Side-chain changes in a minibinder against a Variovorax SmpA/OmlA lipoprotein

Target, the lipoprotein SmpA/OmlA domain-containing protein of Variovorax sp. Root318D1 (possibly one domain of it): MVPTDPRVALGSWSPEVQKAVYAAKVVPGMTRPQVLMALSYPSRNDTKDLNASSWRYWTIQEDEPVDILFGADGAVSGFSGKPSAVRAVEFRR

Starting binder, 78 residues: MRKSRRRRRRRIKRFLKNKINNQKEHLKEGPSGLISPENREEFLAFLELLEEALESGEESPEELFKYFHEWNLKIFKL

Folding the sequences together gives this model.
Amino acid sequence: MVPTDPRVALGSWSPEVQKAVYAAKVVPGMTRPQVLMALSYPSRNDTKDLNASSWRYWTIQEDEPVDILFGADGAVSGFSGKPSAVRAVEFRR
Amino acid sequence: MRKSRRRRRRRIKRFLKNKINNQKEHLKEGPSGLISPENREEFLAFLELLEEALESGEESPEELFKYFHEWNLKIFKL
Repeated sequence: MVPTDPRVALGSWSPEVQKAVYAAKVVPGMTRPQVLMALSYPSRNDTKDLNASSWRYWTIQEDEPVDILFGADGAVSGFSGKPSAVRAVEFRR
Repeated sequence: MRKSRRRRRRRIKRFLKNKINNQKEHLKEGPSGLISPENREEFLAFLELLEEALESGEESPEELFKYFHEWNLKIFKL
């Protein structure tokens, strides 16, 4: 189901998810569309299919990828990568 | 240190250029259920302008990344 107005969907998100997306970061529990809003599309070379259980991104720290991990429910379950790469995309308080 | 500042600026520029290319690649391959055709066309036009601004060097890569992110949010809001 695609929402008719994403701004309405934004208003229903938790404050933490809203803050994370606005800051271009990711927090566990986010859906794939929410990750796309936060980080944009991943490289096709590293993520052939957006339904994949992980999406690979490259950070400003170049040379070190970070993988956004999705659980069976379709929500972000965690991150995989060096601490500096994870820190570049993880929303932390 | 001027050298470390210049290296960081170069890294941010490369990072943003890669994001622009990734976004253009996905948007050009066809419709997505997440983005209307109108928003797709608008964002593609914006990405061309952003790439030109990045290559000109007139604005900082950090400011251009801010514009990229603002537009990325916009296309999913509409």

The site centers on target residues Leu36 to Arg44, which run from a helix through a loop into another helix. It is flanked by Val21, Tyr22 and Ala24, and by Thr59 and Ile60. The binder meets it with helix 1, the following loop and helix 3. All structures here are computed, and the verdicts come from predictions of the interface rather than measured affinities. Each mutant is made from, and compared with, the best design so far, called the incumbent.

Mutant 1. His26→Trp with Leu73→Ile gives a better predicted binder. In helix 1, His26 packs against target Tyr41 and hydrogen-bonds to the Pro42 backbone. The larger indole keeps both interactions and also reaches Arg44, Thr47 and Leu50. In helix 3, Ile73 adds target Val21 and Tyr22 to the Met37 contact that leucine makes. Binder Asn22 also gains hydrogen bonds to the target backbone at Tyr41, Pro42 and Arg44. Either change could help by covering more surface, and both are carried forward.

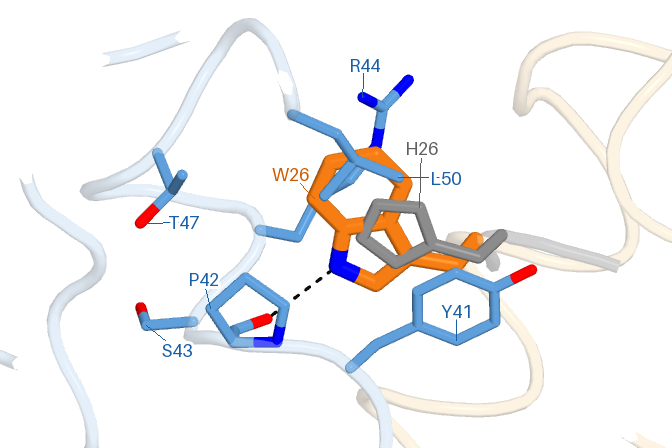
His26→Trp beside target Tyr41, Pro42, Arg44, Thr47 and Leu50, with the old side chain gray, the new one orange and target residues blue. Only one of the repeated predictions is pictured each time, with dashes for its possible hydrogen bonds; the discussion ignores those that don't recur across predictions.

Mutant 2. Ile35→Leu is favored by the calculation. This binder loop residue only grazes target Tyr41 in either form, and the one contact gained is elsewhere, between binder Glu25 and target Arg44. The local contacts do not explain the result. Leu35 joins the incumbent.

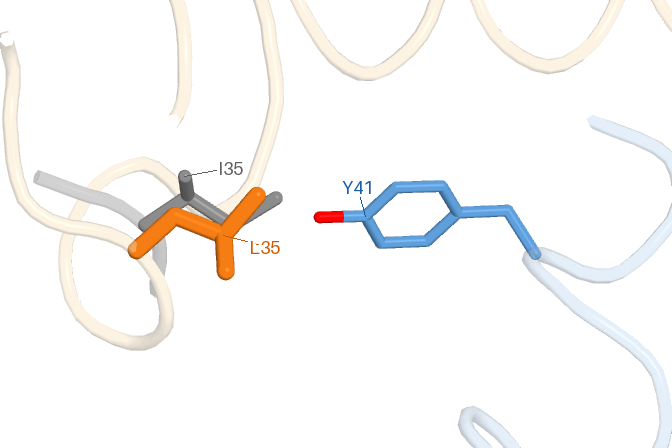
Ile35→Leu near target Tyr41.

Mutant 3. Phe68→Tyr with Phe76→Ala produces a large predicted loss. Both lie in helix 3. Tyr68 hydrogen-bonds to target Ser40, where phenylalanine simply packs. Phe76 covers target Leu36, Met37 and Tyr41, whereas alanine retains only Met37 and makes a backbone-to-backbone hydrogen bond with Arg7. Stripping the ring from that hydrophobic patch is a plausible cause, though the pair cannot be separated. Neither change is kept.

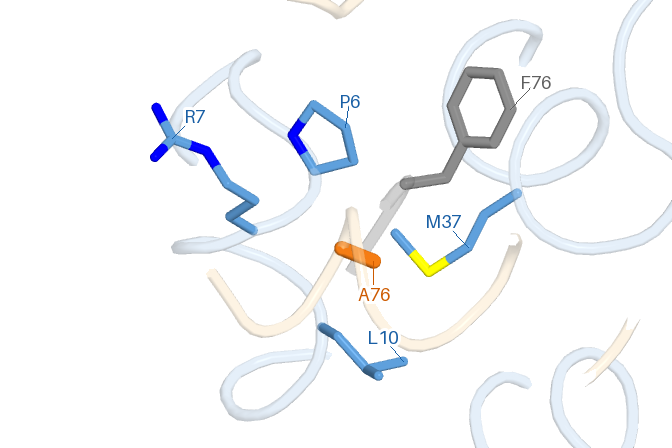
Phe76→Ala, with the old binder laid onto the new pose, near target Pro6, Arg7, Leu10 and Met37.

Mutant 4. Trp26→Tyr underperforms in silico. Tyrosine still lies against target Tyr41, Pro42, Arg44 and Leu50, and it hydrogen-bonds to the Thr47 backbone. It gives up the Pro42 backbone bond, however, along with packing on Thr47 and Asp49. The indole's combination of a broad face and a well-placed NH seems to suit this loop better, so Trp26 stays.

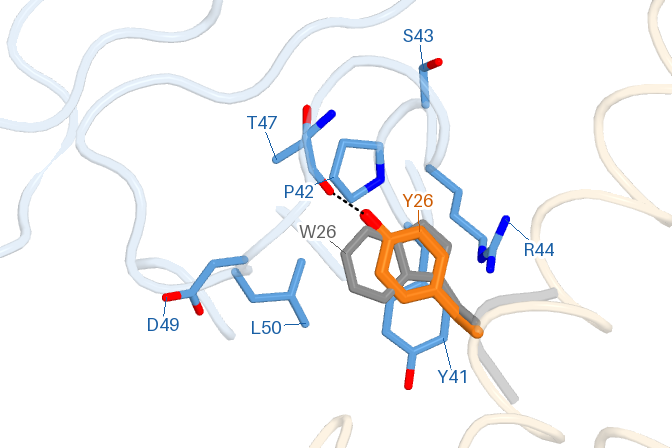
Trp26→Tyr among target Tyr41, Pro42, Arg44, Thr47, Asp49 and Leu50.

Mutant 5. Asn22→Thr with Lys77→Gly leaves the prediction about level. In helix 1, Asn22 hydrogen-bonds to the target backbone at Tyr41, Pro42 and Arg44 and packs on Ser43, while the shorter threonine merely brushes them. At the end of helix 3, glycine loses the lysine's contact with target Leu10. Either those hydrogen bonds matter less than they appear to, or removing the lysine offsets their loss. The incumbent stands.

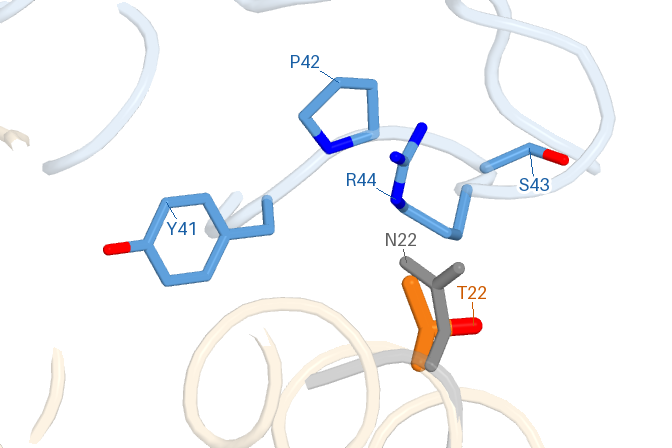
Asn22→Thr beside target Tyr41, Pro42, Ser43 and Arg44.

Mutant 6. Glu25→Phe is less likely to bind, by the model. Both side chains rest on target Arg44 from helix 1, but the ring offers no negative charge to complement it. Neighboring contacts also lapse: binder Asn22 with Ser43, Gln23 with Ser40, and Trp26 with Pro42. Lost charge and added bulk may both contribute, and the change is dropped.

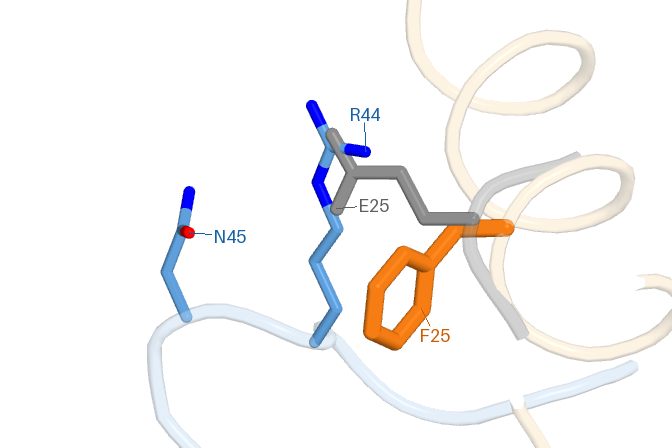
Glu25→Phe beside target Arg44 and Asn45.

Mutant 7. Glu25→Asp makes no real difference to the calculation. The shorter acid still packs against target Arg44. Set beside the phenylalanine result, this suggests that an acidic side chain suits the position and its exact length matters little. Glu25 remains.

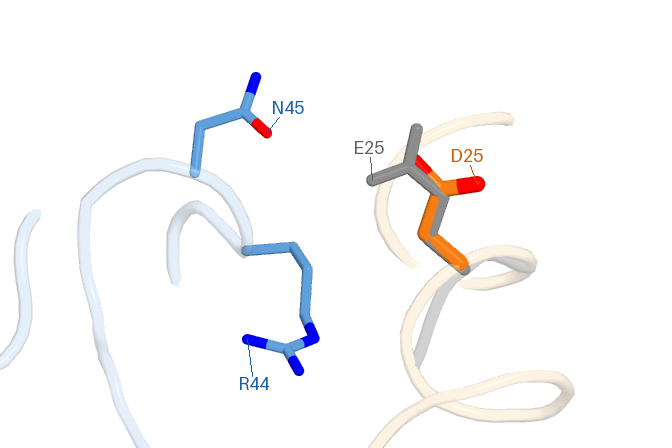
Glu25→Asp beside target Arg44 and Asn45.

Mutant 8. Phe76→Gln is a poorer predicted binder. Glutamine still reaches target Leu36 and Met37 but no longer Tyr41, which also loses its contact with binder Leu27. A polar amide is probably a poor substitute for an aromatic ring on this largely nonpolar surface. Because the change stands alone, it gives direct support to keeping Phe76.

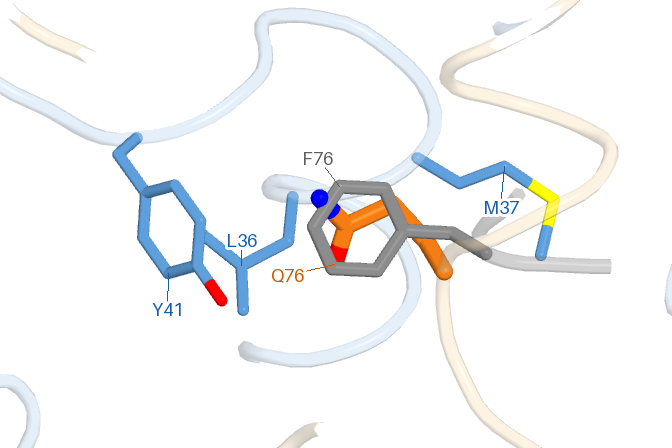
Phe76→Gln against target Leu36, Met37 and Tyr41.

Mutant 9. Glu25→Gln with Leu27→Lys is disfavored by the calculation. Gln25 keeps the contact with target Arg44 but carries no charge. Leu27, also in helix 1, packs on target Tyr41, whereas lysine finds no lasting partner on the target. The loss could come from neutralizing the acid, uncovering the tyrosine, or both. The pair is discarded.

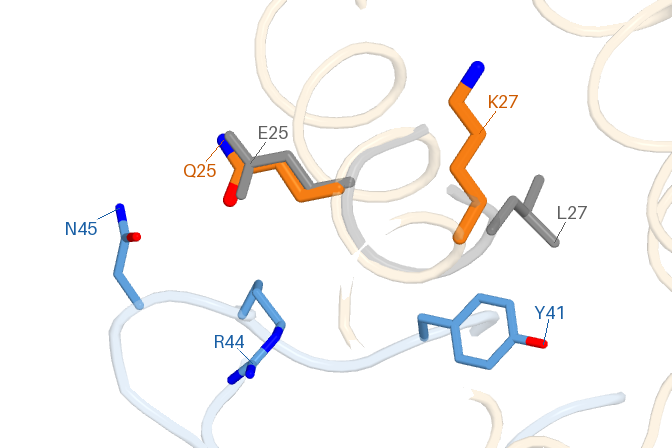
Glu25→Gln and Leu27→Lys near target Tyr41, Arg44 and Asn45.

Mutant 10. Ile12→Met with Gln23→Arg comes out as a predicted loss. Methionine preserves helix 1's contact with target Ile60. Arginine still packs on Tyr41 but lacks the glutamine's hydrogen bonds to Ser40 and the Tyr41 backbone. Binder Lys19 also loses its bond to Ser40, and Asn22 its bonds to the Tyr41 and Pro42 backbone. Disruption of this polar network looks the likelier cause, and neither change is retained.

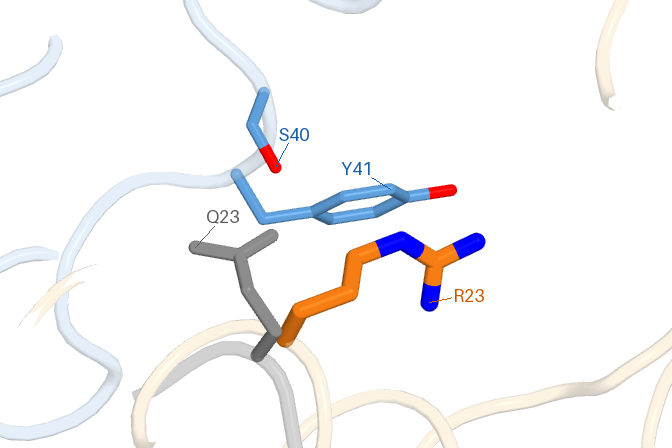
Gln23→Arg beside target Ser40 and Tyr41.

Mutant 11. Phe15→Met with Ile73→Val underperforms the incumbent in silico. Phe15 in helix 1 spans target Thr59 and Ile60, while methionine touches only Ile60. Valine, a carbon shorter than isoleucine, holds Met37 but falls short of Val21 and Tyr22. Each change trims hydrophobic coverage, so either could be responsible. Both are set aside.

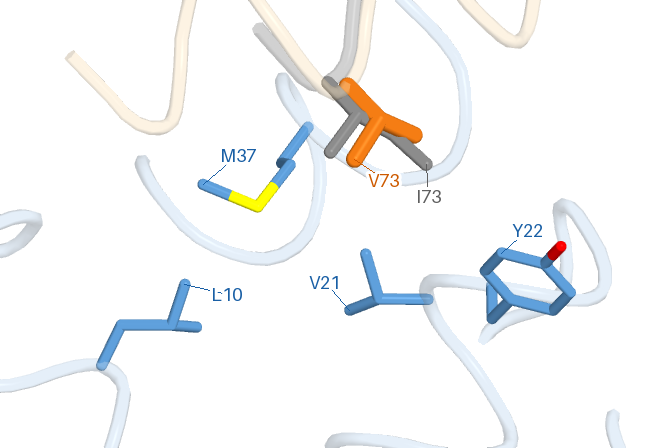
Ile73→Val near target Leu10, Val21, Tyr22 and Met37.

Mutant 12. Pro31→Asp with Phe76→Gln is less likely to bind, by the model. In the binder loop, Asp31 reaches target Leu50 where proline has no persistent contact, and the backbone of binder Ser32 gains a hydrogen bond to Tyr41. Gln76 again misses Tyr41, and binder Arg11 comes off Ile60. The new loop contacts evidently do not make up for a glutamine already disfavored alone, and the incumbent is unchanged.

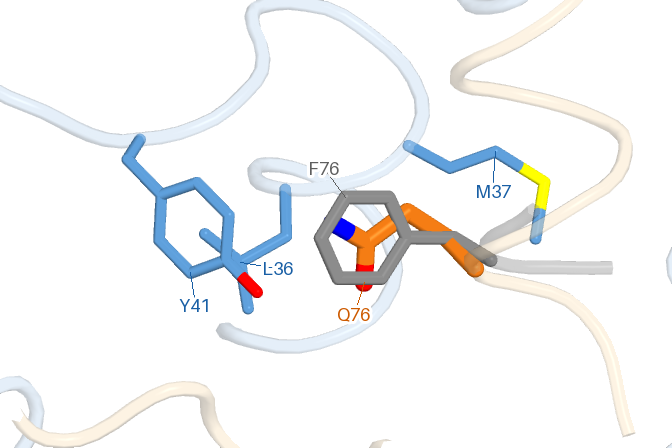
Phe76→Gln near target Leu36, Met37 and Tyr41.

Mutant 13. Leu34→Phe ties with the incumbent in the calculation. From the binder loop, leucine touches target Leu36, and the ring extends this to Arg32, Pro33 and Leu50. Target Met37 meanwhile gains binder Lys77 as a neighbor and loses Ile73. Broader contact here brings no net predicted benefit, so Leu34 stays.

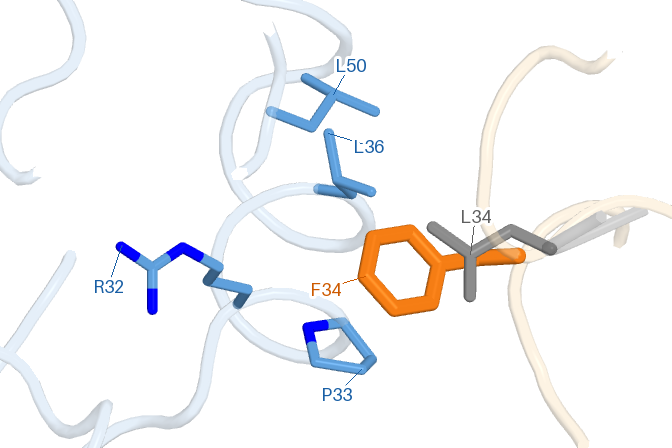
Leu34→Phe among target Arg32, Pro33, Leu36 and Leu50.

Mutant 14. Lys77→Arg is neutral in silico. Lysine packs on target Leu10, whereas arginine keeps the positive charge and only skims Met37. The Leu10 contact therefore seems dispensable. The change is not adopted.

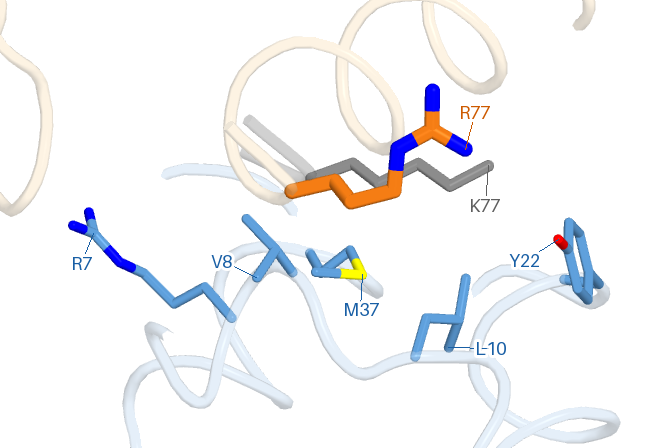
Lys77→Arg near target Arg7, Val8, Leu10, Tyr22 and Met37.

Mutant 15. Arg11→Leu with Leu34→Ile yields neither a predicted gain nor a loss. In helix 1, leucine scarcely reaches target Ile60, which the long arginine packs against. In the loop, isoleucine trades target Leu36 for Pro33. Both positions appear tolerant, though opposing effects could cancel. The incumbent holds.

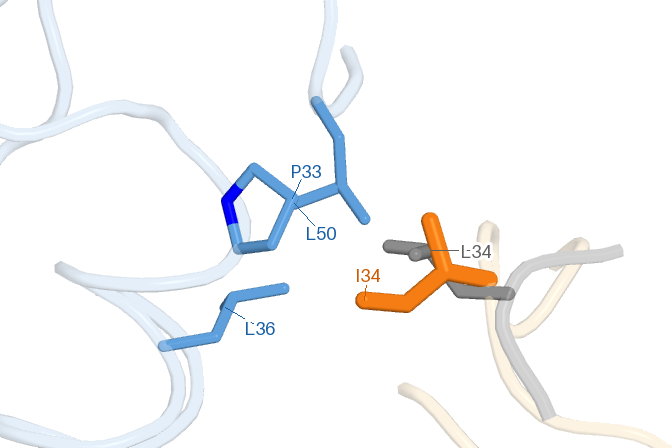
Leu34→Ile near target Pro33, Leu36 and Leu50.

Mutant 16. Phe68→His with Ile73→Trp is strongly disfavored by the calculation. His68 makes only glancing contact with target Ser40. Trp73 lies against Pro6 and Tyr22, leaving Val21 and Met37. Binder Asn72 gains packing on Met37, but helix 1 loses the contacts of Arg11 with Ile60, Lys19 with Ser40, and Asn22 with the Tyr41 backbone. An oversized indole may be displacing the binder, although Phe68 is also altered here, as in the large loss of mutant 3. Both changes are rejected.

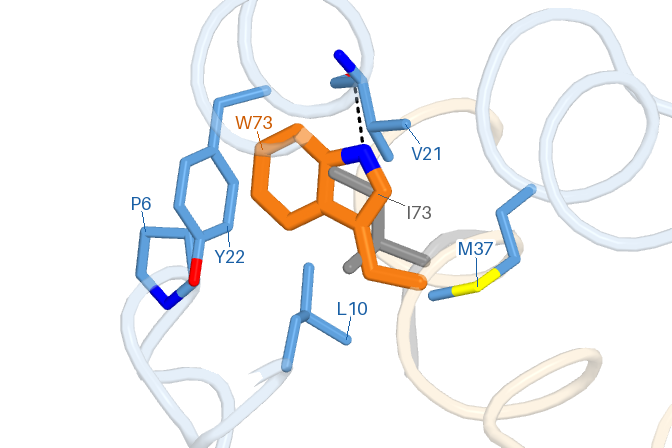
Ile73→Trp near target Pro6, Leu10, Val21, Tyr22 and Met37.

Mutant 17. His69→Phe with Phe76→Val makes a poorer predicted binder. From helix 3, His69 hydrogen-bonds to the backbone of target Val21 and Tyr22 and packs on Ala24 and Ala38. Phenylalanine, with no ring nitrogen to make such bonds, simply rests on Ala24 and Leu39. Val76 keeps only Met37. The Tyr41 backbone swaps binder Gln23 for Lys19 as its partner, and Trp26 leaves Thr47. Either change could account for the loss, and neither goes forward.

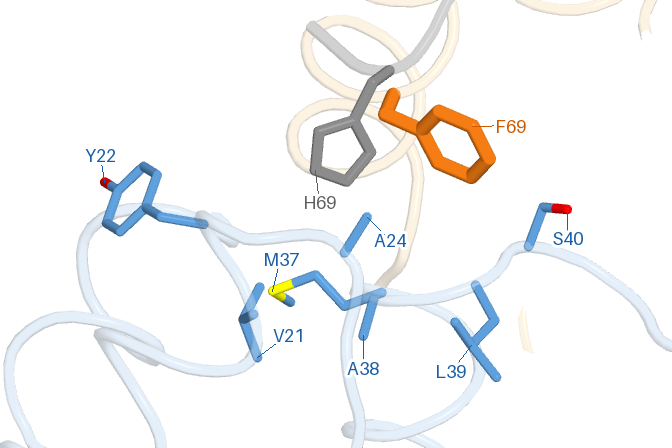
His69→Phe among target Val21, Tyr22, Ala24, Ala38 and Leu39.

Mutant 18. Ser4→Ala with Lys77→Ser outperforms the incumbent in silico. Position 4, early in helix 1, has no regular contact with the target in either form. Ser77 gives up target Leu10 and sits loosely by Val8, Ala9 and Met37. The contacts offer no explanation. Alanine may steady the helix, or losing a positive charge near target Arg7 may help, but neither idea is tested alone. Both changes enter the incumbent.

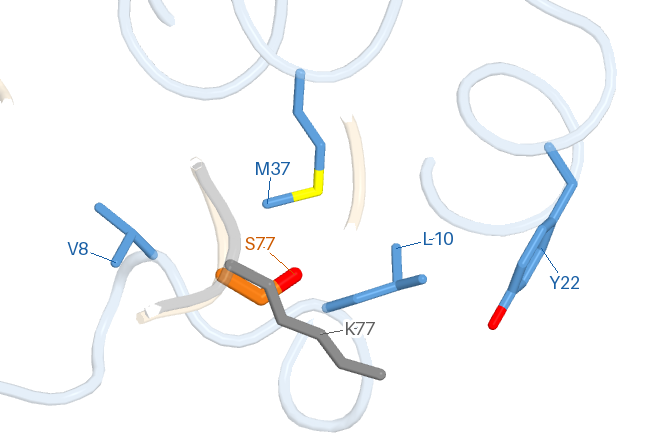
Lys77→Ser near target Val8, Leu10, Tyr22 and Met37.

Mutant 19. Gln23→Leu registers a predicted loss. Leucine packs on target Tyr41 but cannot replace the amide's hydrogen bonds to Ser40 and the Tyr41 backbone. Binder Lys19 loses its bond to Ser40 and Asn22 its bond to the Tyr41 backbone, although Asn72 gains one to Ser40. The pattern echoes arginine at this position and suggests that packing alone is insufficient. Gln23 stays.

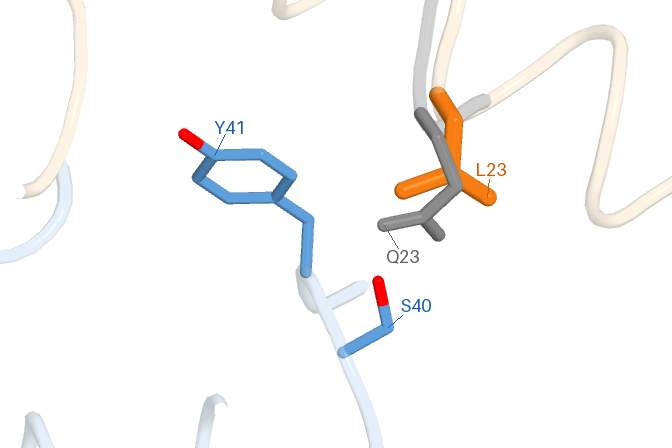
Gln23→Leu beside target Ser40 and Tyr41.

The best design overall is mutant 18, which carries Ser4→Ala, His26→Trp, Ile35→Leu, Leu73→Ile and Lys77→Ser. It is a far better predicted binder than the starting design, and its interface is modelled with confidence.

Final binder: MRKARRRRRRRIKRFLKNKINNQKEWLKEGPSGLLSPENREEFLAFLELLEEALESGEESPEELFKYFHEWNIKIFSL

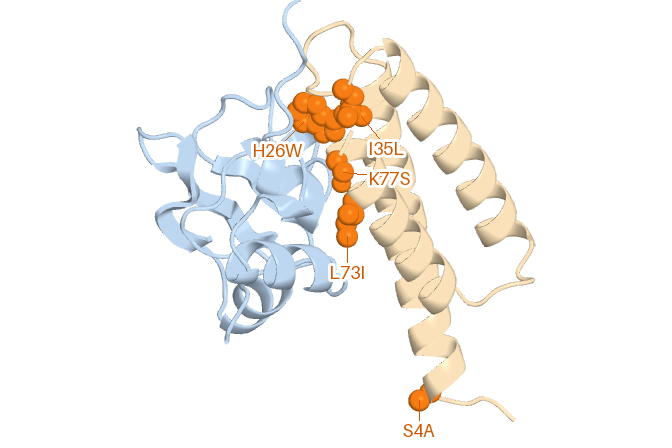
The whole final complex, with the target pale blue, the binder pale orange and the side chains that differ from the start as orange spheres.

Against this target, the predictions favor a binder that combines hydrogen bonds to the Ser40–Arg44 stretch with hydrophobic cover around it. Single changes support tryptophan at binder position 26, spanning target Tyr41 to Leu50, and phenylalanine at 76, over Leu36, Met37 and Tyr41. They also support glutamine at 23, bonding to Ser40 and the Tyr41 backbone, and an acid at 25 beside Arg44, where binder Glu29 forms a salt bridge. Leucine is preferred to isoleucine at 35, for reasons the contacts do not show.

Paired changes suggest, less firmly, a mid-sized aliphatic side chain at 73 for target Val21, Tyr22 and Met37, and a hydrogen-bonding ring at 69. They likewise point to keeping Phe15, Leu27 and Phe68. Binder Lys19 and Asn72 bond to the target backbone but are never varied, while positions 11, 34 and 77 appear permissive. The calculations argue against shrinking the aromatics at 26 and 76, removing the amide at 23 or the charge at 25, and probably against crowding position 73.